# Tuning a minibinder against a bacterial OmpA-like domain

The target is an OmpA-like domain-containing protein from bacteria.

Target sequence: MQSTAALKNIAKFLNANPEKKYLIVGHTDNVGDFDANIKLSTDRANAIVNVLVNKYSVNAAQLKAYGVGSTSPVANNATDDGTAINRRVEIVEQ

Starting minibinder sequence: SKKEIVEAFFKKGKKLLKDNPGDEDALYDFAFSGYDILEEIEDDDGEDYEAFSAYLTAFLSKIEKIAKKQ

Here is the predicted structure of the unmutated complex.
Amino acid sequence: MQSTAALKNIAKFLNANPEKKYLIVGHTDNVGDFDANIKLSTDRANAIVNVLVNKYSVNAAQLKAYGVGSTSPVANNATDDGTAINRRVEIVEQ
Amino acid sequence: SKKEIVEAFFKKGKKLLKDNPGDEDALYDFAFSGYDILEEIEDDDGEDYEAFSAYLTAFLSKIEKIAKKQ
């Protein structure tokens, strides 16, 4: 779960590097329909971009949002703790 | 039920906007928690997903407009 405190630190980093571009990549756990999870992760990534741009004044040109659904787990989806960890957003330098 | 959870979420959002319109951190944290509810919507035709997604988009837009009035 991304918090506004984490986004403030991310925005500070992005604003210090205005010439660099980043992908905001949303992820889900493996629960539910695969294509629905692609859409959900995309919607979550777009919401993160909205906050970075509108609240923290990040230049929209630095960011591009993508959702990859459940395709890149980092924890065990068979546990409640693992699924919670997989529901995340990552920042990837272009 | 999922419908009861969504209705409670709407009620809480309305109260936050009325009572704490200047607390942007709380408003954005609330909106982000809605995306976890979206993930749990079991929906054969996508209508409940799209309706709640539209609500969250509108909620984010309201926060934005409030911030711009300052």

All the structures and binding outcomes described here are computed, and none is measured.

1. What happens when Tyr49, in the binder's third helix, loses its hydroxyl? Y49F leaves predicted binding about where it starts. The tyrosine lies against the target's Lys39 and Leu40 and hydrogen bonds to Asp43 and the Leu40 backbone. Phenylalanine cannot make those bonds and rests against the target's Ala36 instead. Meanwhile, the binder's Ser53 picks up a hydrogen bond to the target's Asp43, which may offset the loss. The starting design remains the parent, the best design so far and the basis for the next mutant.

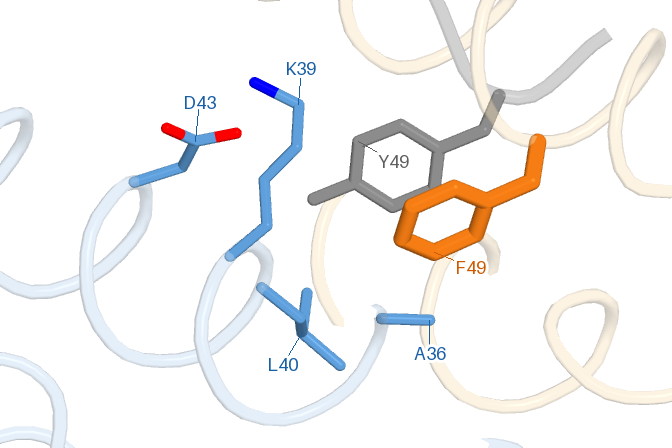
Y49F, with the old side chain in gray, the new one in orange, and the target's Ala36, Lys39, Leu40 and Asp43 in blue. Each close-up shows one of several predicted models, with close polar atoms joined by dashes; the description keeps to bonds found in a majority of the models.

2. Does it matter which positive residue sits at position 15, in the binder's first helix? The K15R mutant is neither a better nor a poorer predicted binder. Both lysine and arginine stay clear of any lasting contact with the target, and the charge is conserved. The parent keeps its lysine.

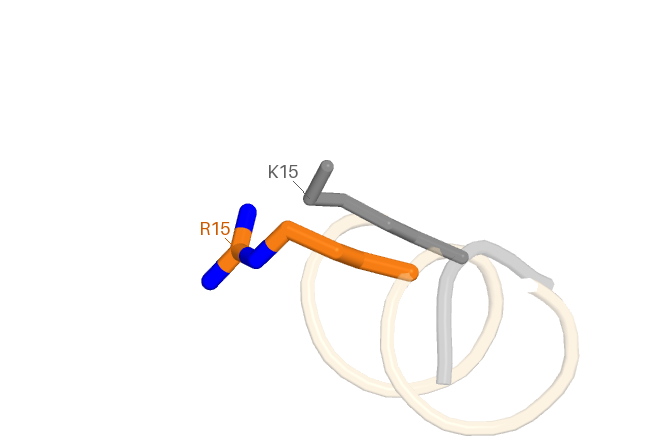
K15R, with no target residue near enough to be drawn.

3. How does an aromatic ring fare in place of the binder's Leu60, in helix 3? L60F gives a better predicted binder. Leucine touches the target's Ala47, while phenylalanine covers Ala47 and extends to Val51. These nonpolar residues sit a turn apart on a target helix, and the broader side chain probably buries more of their surface. The binder's Tyr49 gives up its hydrogen bond to the backbone of the target's Leu40, but the mutant still comes out ahead and becomes the parent.

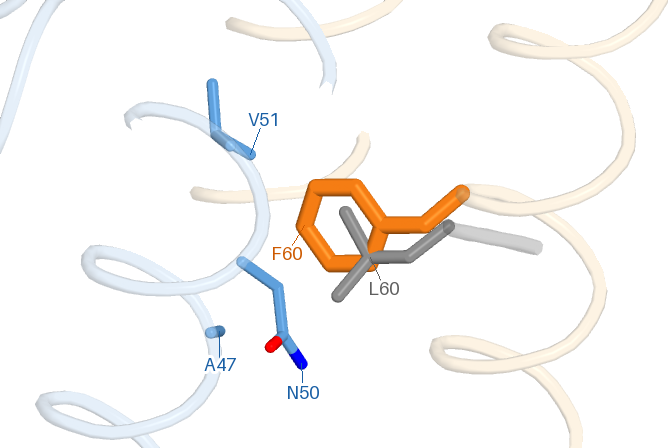
L60F beside the target's Ala47, Asn50 and Val51.

4. What about a polar side chain at the same position? With F60Q, the design is a poorer predicted binder. Glutamine hydrogen bonds to the target's Asn50 and the backbone of Ala47, but the ring's nonpolar contact with Ala47 and Val51 is gone. Elsewhere, the binder's Glu24 loses its salt bridge to the target's Lys55, and the binder's Asp36 gains one to Arg87. Polar groups must shed water to pair up, so the new hydrogen bonds may be worth less than the hydrophobic cover they replace. Phe60 stays.

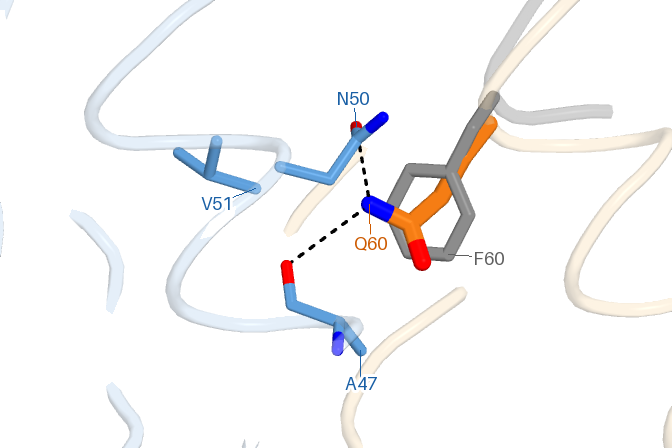
F60Q beside the target's Ala47, Asn50 and Val51.

5. Does the length of the acid at binder position 50 make a difference? E50D has little effect on predicted binding. Glu50, in helix 3, forms a salt bridge with the target's Lys39, whereas aspartate, a carbon shorter, only grazes that lysine. The pair seems to contribute little, as is common for salt bridges that compete with water. The parent is unchanged.

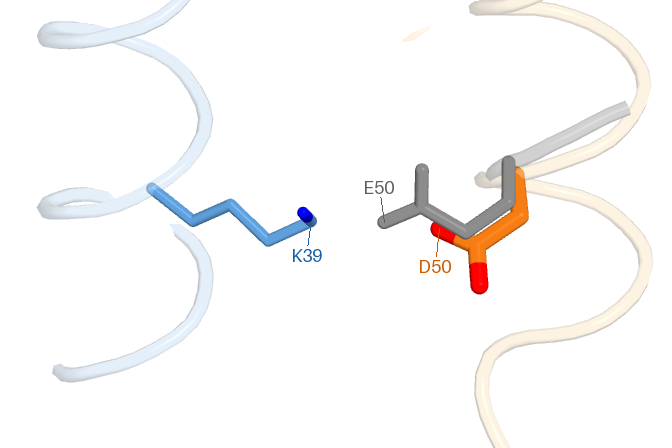
E50D and the target's Lys39.

6. What does a flexible methionine do in place of Phe32, in the binder's second helix? F32M is on a par with the parent as a predicted binder. Phenylalanine nestles among the target's Leu7, Ala47, Ile48 and Val51. Methionine keeps Ala47, Ile48 and Val51 and trades Leu7 for Met1, while the binder's Phe60 slips off Val51. This suggests that the hydrophobic patch can accept a sizable nonpolar side chain without a ring. The substitution is not carried forward.

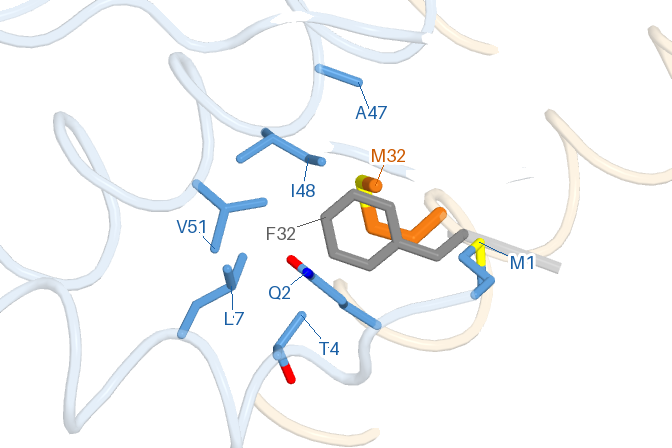
F32M among the target's Met1, Gln2, Thr4, Leu7, Ala47, Ile48 and Val51.

7. What follows when the binder's Tyr35, a turn further along helix 2, becomes threonine? Y35T makes a poorer predicted binder. The tyrosine lies across the target's Asp43, Arg44 and Ala47, and threonine is left with only a backbone hydrogen bond to Arg44. The effects spread along the helix, where the binder's Tyr28 loses contact with the target's Val51 and Glu24 loses its salt bridge to Lys55. A short side chain probably cannot cover this stretch of the target, and threonine's branching is also less comfortable in a helix. The parent retains Tyr35.

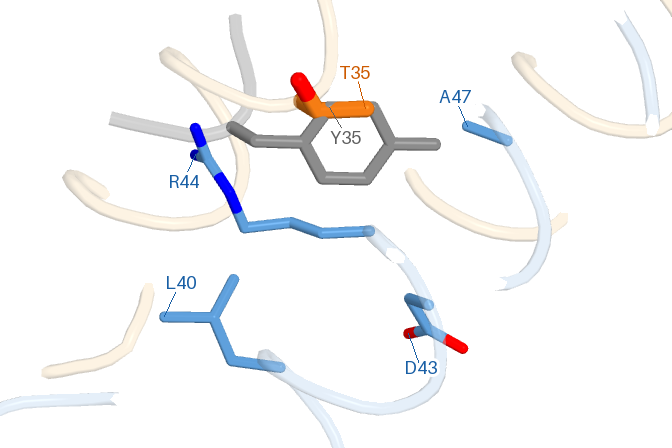
Y35T with the target's Leu40, Asp43, Arg44 and Ala47.

8. What does reversing the charge at binder position 42, in helix 2, do? The E42K mutant is a better predicted binder. Glutamate has no persistent partner on the target. Lysine reaches a target loop, forming a salt bridge with Asp29 and a hydrogen bond to the Val31 backbone. It also leans against Val31 and the target's Asn37, and hydrogen bonds to the latter. A long, positive side chain plausibly suits this acidic, polar corner better than another acid does. Although the binder's Glu39 loses its salt bridge to the target's Arg87, and Tyr49 draws away from the target's Lys39 and Leu40, this mutant is the new parent.

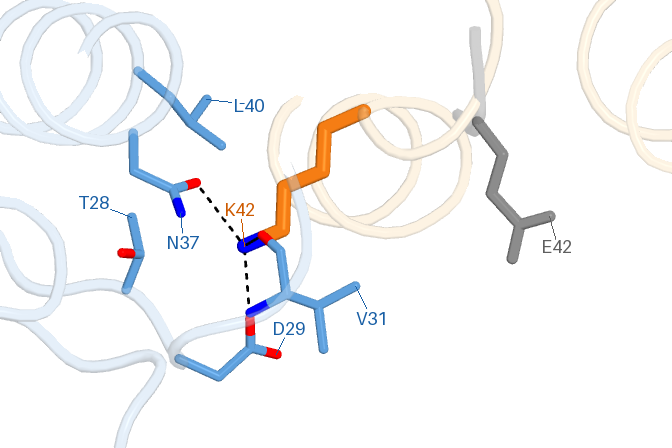
E42K, with the old binder laid onto the new pose, near the target's Thr28, Asp29, Val31, Asn37 and Leu40.

9. How does the design respond to alanine at binder position 32? F32A is a far poorer predicted binder. In the current parent, Phe32 touches the target's Gln2, Leu7, Ala47, Ile48 and Val51, and makes a backbone hydrogen bond with Gln2. Alanine reaches only Met1, and the binder's Asp36 also loses its salt bridge to the target's Arg44. Since methionine is tolerated here, the likely problem is that a lone methyl group leaves the hydrophobic patch unfilled. The mutant is set aside.

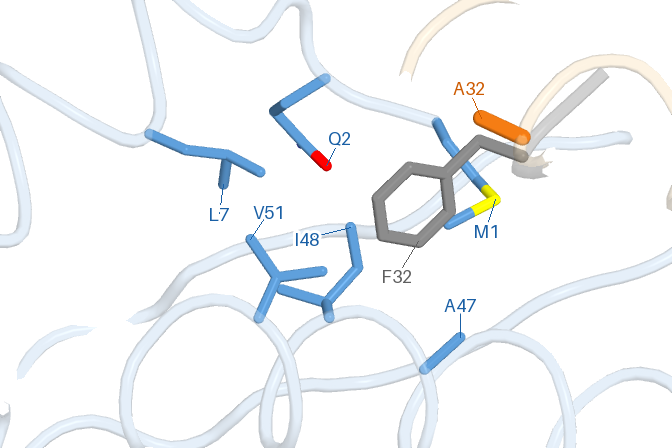
F32A among the target's Met1, Gln2, Leu7, Ala47, Ile48 and Val51.

10. And a charge reversal at the binder's Glu39, in helix 2? Predicted binding is much the same with E39K. The glutamate has mixed surroundings, with a salt bridge to the target's Arg44 but a like charge nearby in the target's Asp29. Lysine keeps the contact with Leu40 and Arg87, gives up the salt bridge, and now faces a like charge in Arg87. The binder's Lys42 also loses its salt bridge to the target's Asp29. With both charges present on the target here, neither sign appears to have a clear advantage. Glu39 remains.

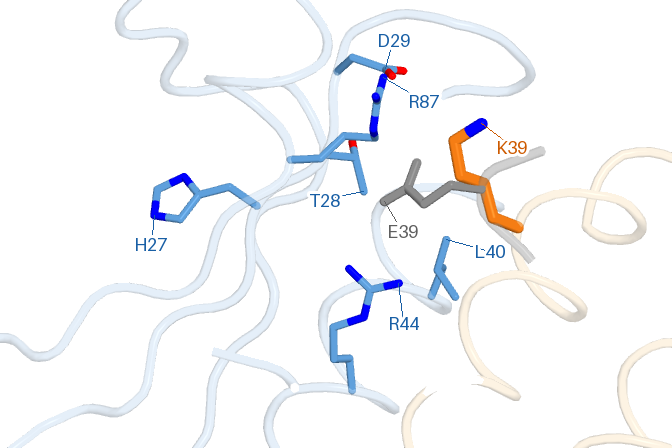
E39K near the target's His27, Thr28, Asp29, Leu40, Arg44 and Arg87.

11. Does shortening Glu7, in the binder's first helix, change anything? E7D comes out level with the parent as a predicted binder. Neither acid engages the target. The binder's Phe60 picks up contact with the target's Val51 in this model, without a clear effect on the outcome, and the substitution is not kept.

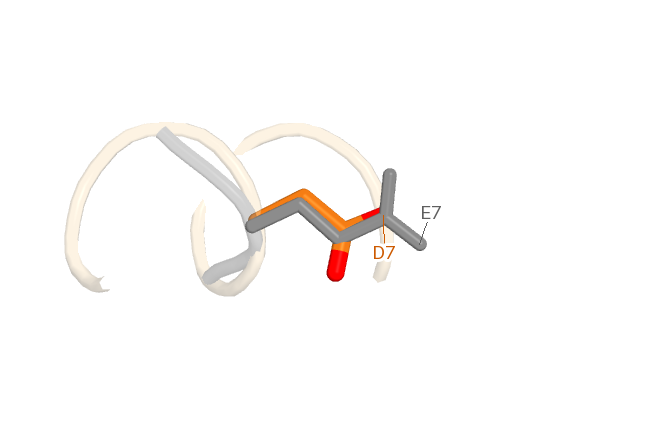
E7D, with no target residue close enough to show.

12. What if binder position 32 is large and charged? F32R yields a much poorer predicted binder. Arginine hydrogen bonds to the target's Thr4 and the Gln2 backbone, but has none of phenylalanine's contact with Leu7, Ala47, Ile48 and Val51. Its charged tip is costly to bury, which may be why it favors polar partners and leaves the patch uncovered. Taken with alanine and methionine, this suggests that the site needs hydrophobicity as well as size. The parent stands.

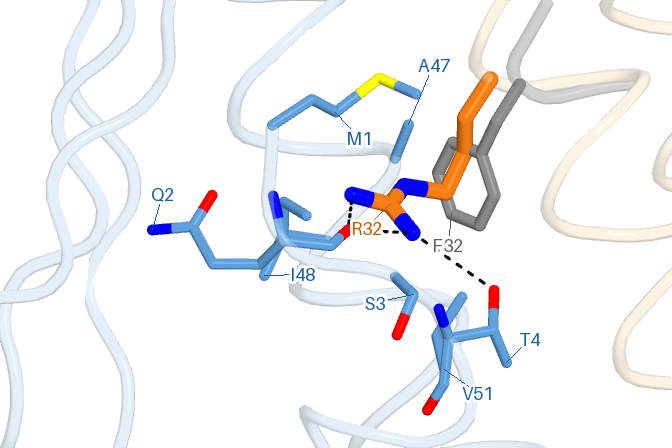
F32R with the target's Met1, Gln2, Ser3, Thr4, Ala47, Ile48 and Val51.

13. How does leucine compare at binder position 32? F32L is a better predicted binder. Leucine retains contact with the target's Gln2, Ala47 and Val51, but not with Leu7 or Ile48, and the backbone hydrogen bond to Gln2 goes. Further along, the binder's Asp43 settles against the target's Gly32 and hydrogen bonds to the Asp33 backbone, while the binder's Lys42 gains contact with the target's Ala36 and loses its salt bridge to Asp29. The contacts alone do not explain the gain, especially as the same loop contacts appear with alanine. Leucine is nonpolar and favors helices, and may simply fit the patch more comfortably. This mutant takes over as the parent.

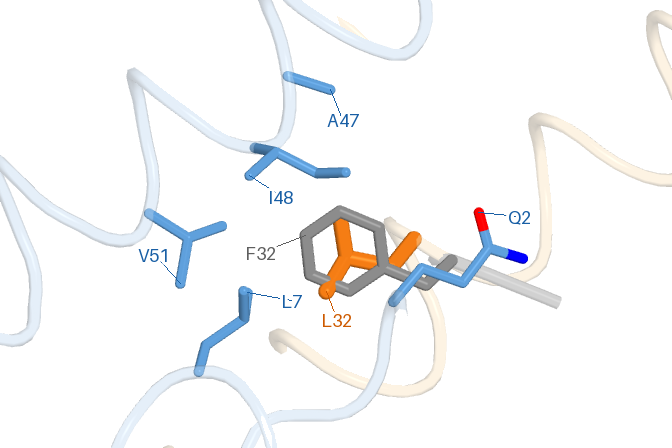
F32L among the target's Gln2, Leu7, Ala47, Ile48 and Val51.

14. What happens with no side chain at all at binder position 39? E39G is about as good a predicted binder as the parent. Here Glu39 forms salt bridges with the target's Arg44 and Arg87 and lies against Leu40, still close to the target's negative Asp29. Glycine merely brushes Leu40. Relief from that repulsion may balance the lost attractions, and, together with E39K, the result suggests that this position adds little overall. The glutamate is retained.

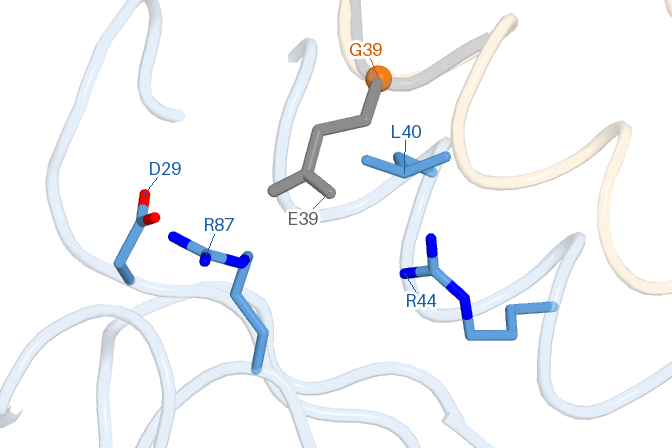
E39G near the target's Asp29, Leu40, Arg44 and Arg87.

15. Does a positive charge at position 57, in the binder's third helix, have an effect? T57K makes no real difference to predicted binding. Threonine has no stable contact with the target, and lysine finds none despite its greater reach. The parent stays as it is.

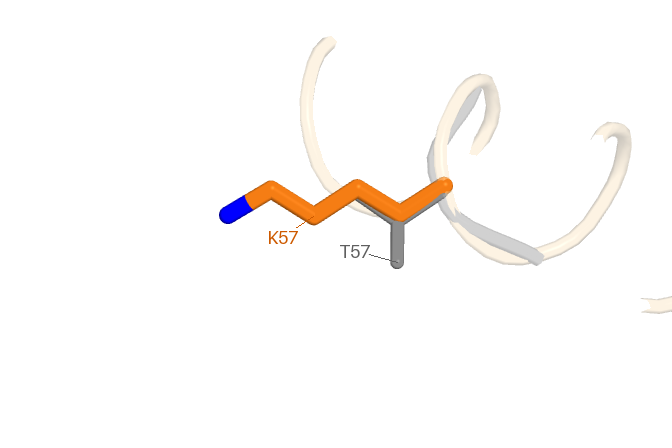
T57K, with no target residue within drawing range.

16. How does a nonpolar residue fare in place of the binder's Glu64, late in helix 3? The E64V mutant is a poorer predicted binder. Glutamate hydrogen bonds to the target's Asn50 and Asn54 and rests against Asn54. Valine still touches Asn54, but its side chain cannot hydrogen bond. The asparagine amides probably need a polar partner that can reach them, and valine's weaker preference for helices may add to the cost. Glu64 is kept.

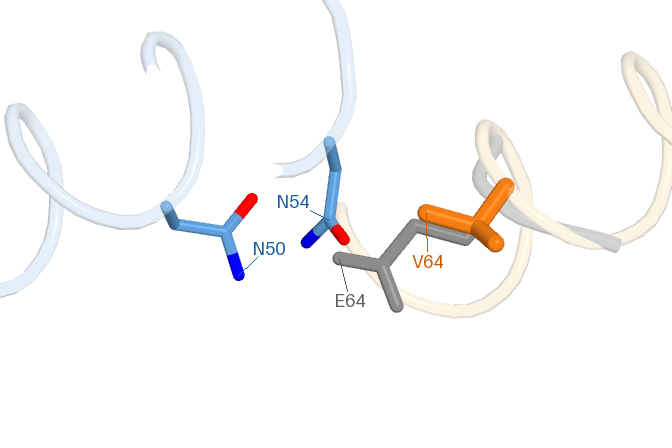
E64V beside the target's Asn50 and Asn54.

17. What does lengthening Asp19, in the binder's first helix, do? With D19E, predicted binding is essentially unchanged. The charge is the same, and neither side chain holds a contact with the target. The parent is not replaced.

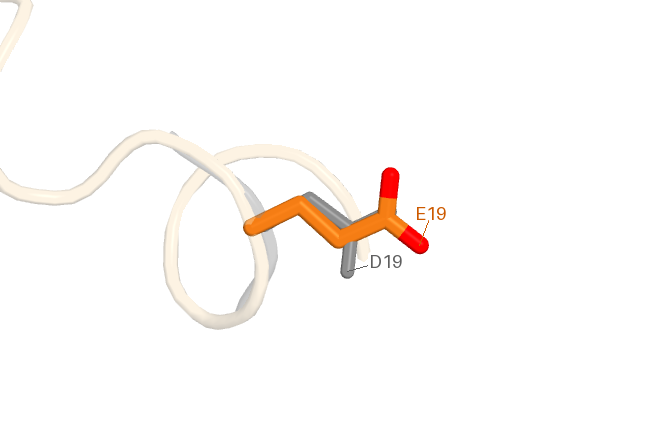
D19E, with no target residue nearby to draw.

The best design overall is the mutant from step 13, which carries L60F, E42K and F32L. It is a far better predicted binder than the starting design, and its interface is modelled with confidence.

Final sequence: SKKEIVEAFFKKGKKLLKDNPGDEDALYDFALSGYDILEEIKDDDGEDYEAFSAYLTAFFSKIEKIAKKQ

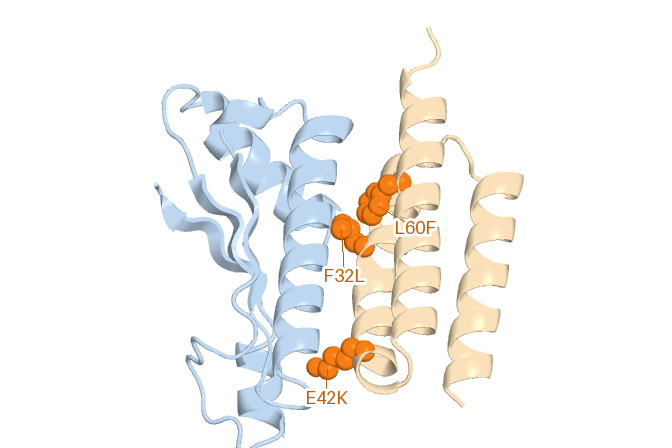
The whole final complex, with the target in pale blue, the binder in pale orange, and the side chains that differ from the start as orange spheres.

So what does this target want from a binder? Above all, the predictions favor hydrophobic cover over its Ala47 and Val51, supplied by binder positions 32 and 60. At 32, leucine does best, with phenylalanine and methionine workable. At 60, phenylalanine does better than leucine. Beside them, the broad ring of the binder's Tyr35 is favored over a short threonine for covering the target's Asp43, Arg44 and Ala47.

Around that core, the predictions favor long polar side chains: lysine at binder position 42 for the target's Val31 backbone and Asn37, and glutamate at 64 for its Asn50 and Asn54. The binder's Glu24, Asp25 and Tyr28 also meet the target's Lys55, while its Asp29 and Asp36 meet Thr4 and Arg44 respectively, but none of these is tested by substitution.

The changes to avoid, by these predictions, are a tiny or charged residue at 32, a polar one at 60, a small one at 35 and a short nonpolar one at 64. Binder positions 39, 49 and 50 tolerate the substitutions tried despite touching the target, and those at 7, 15, 19 and 57, which make no lasting contact with it, bring no predicted gain.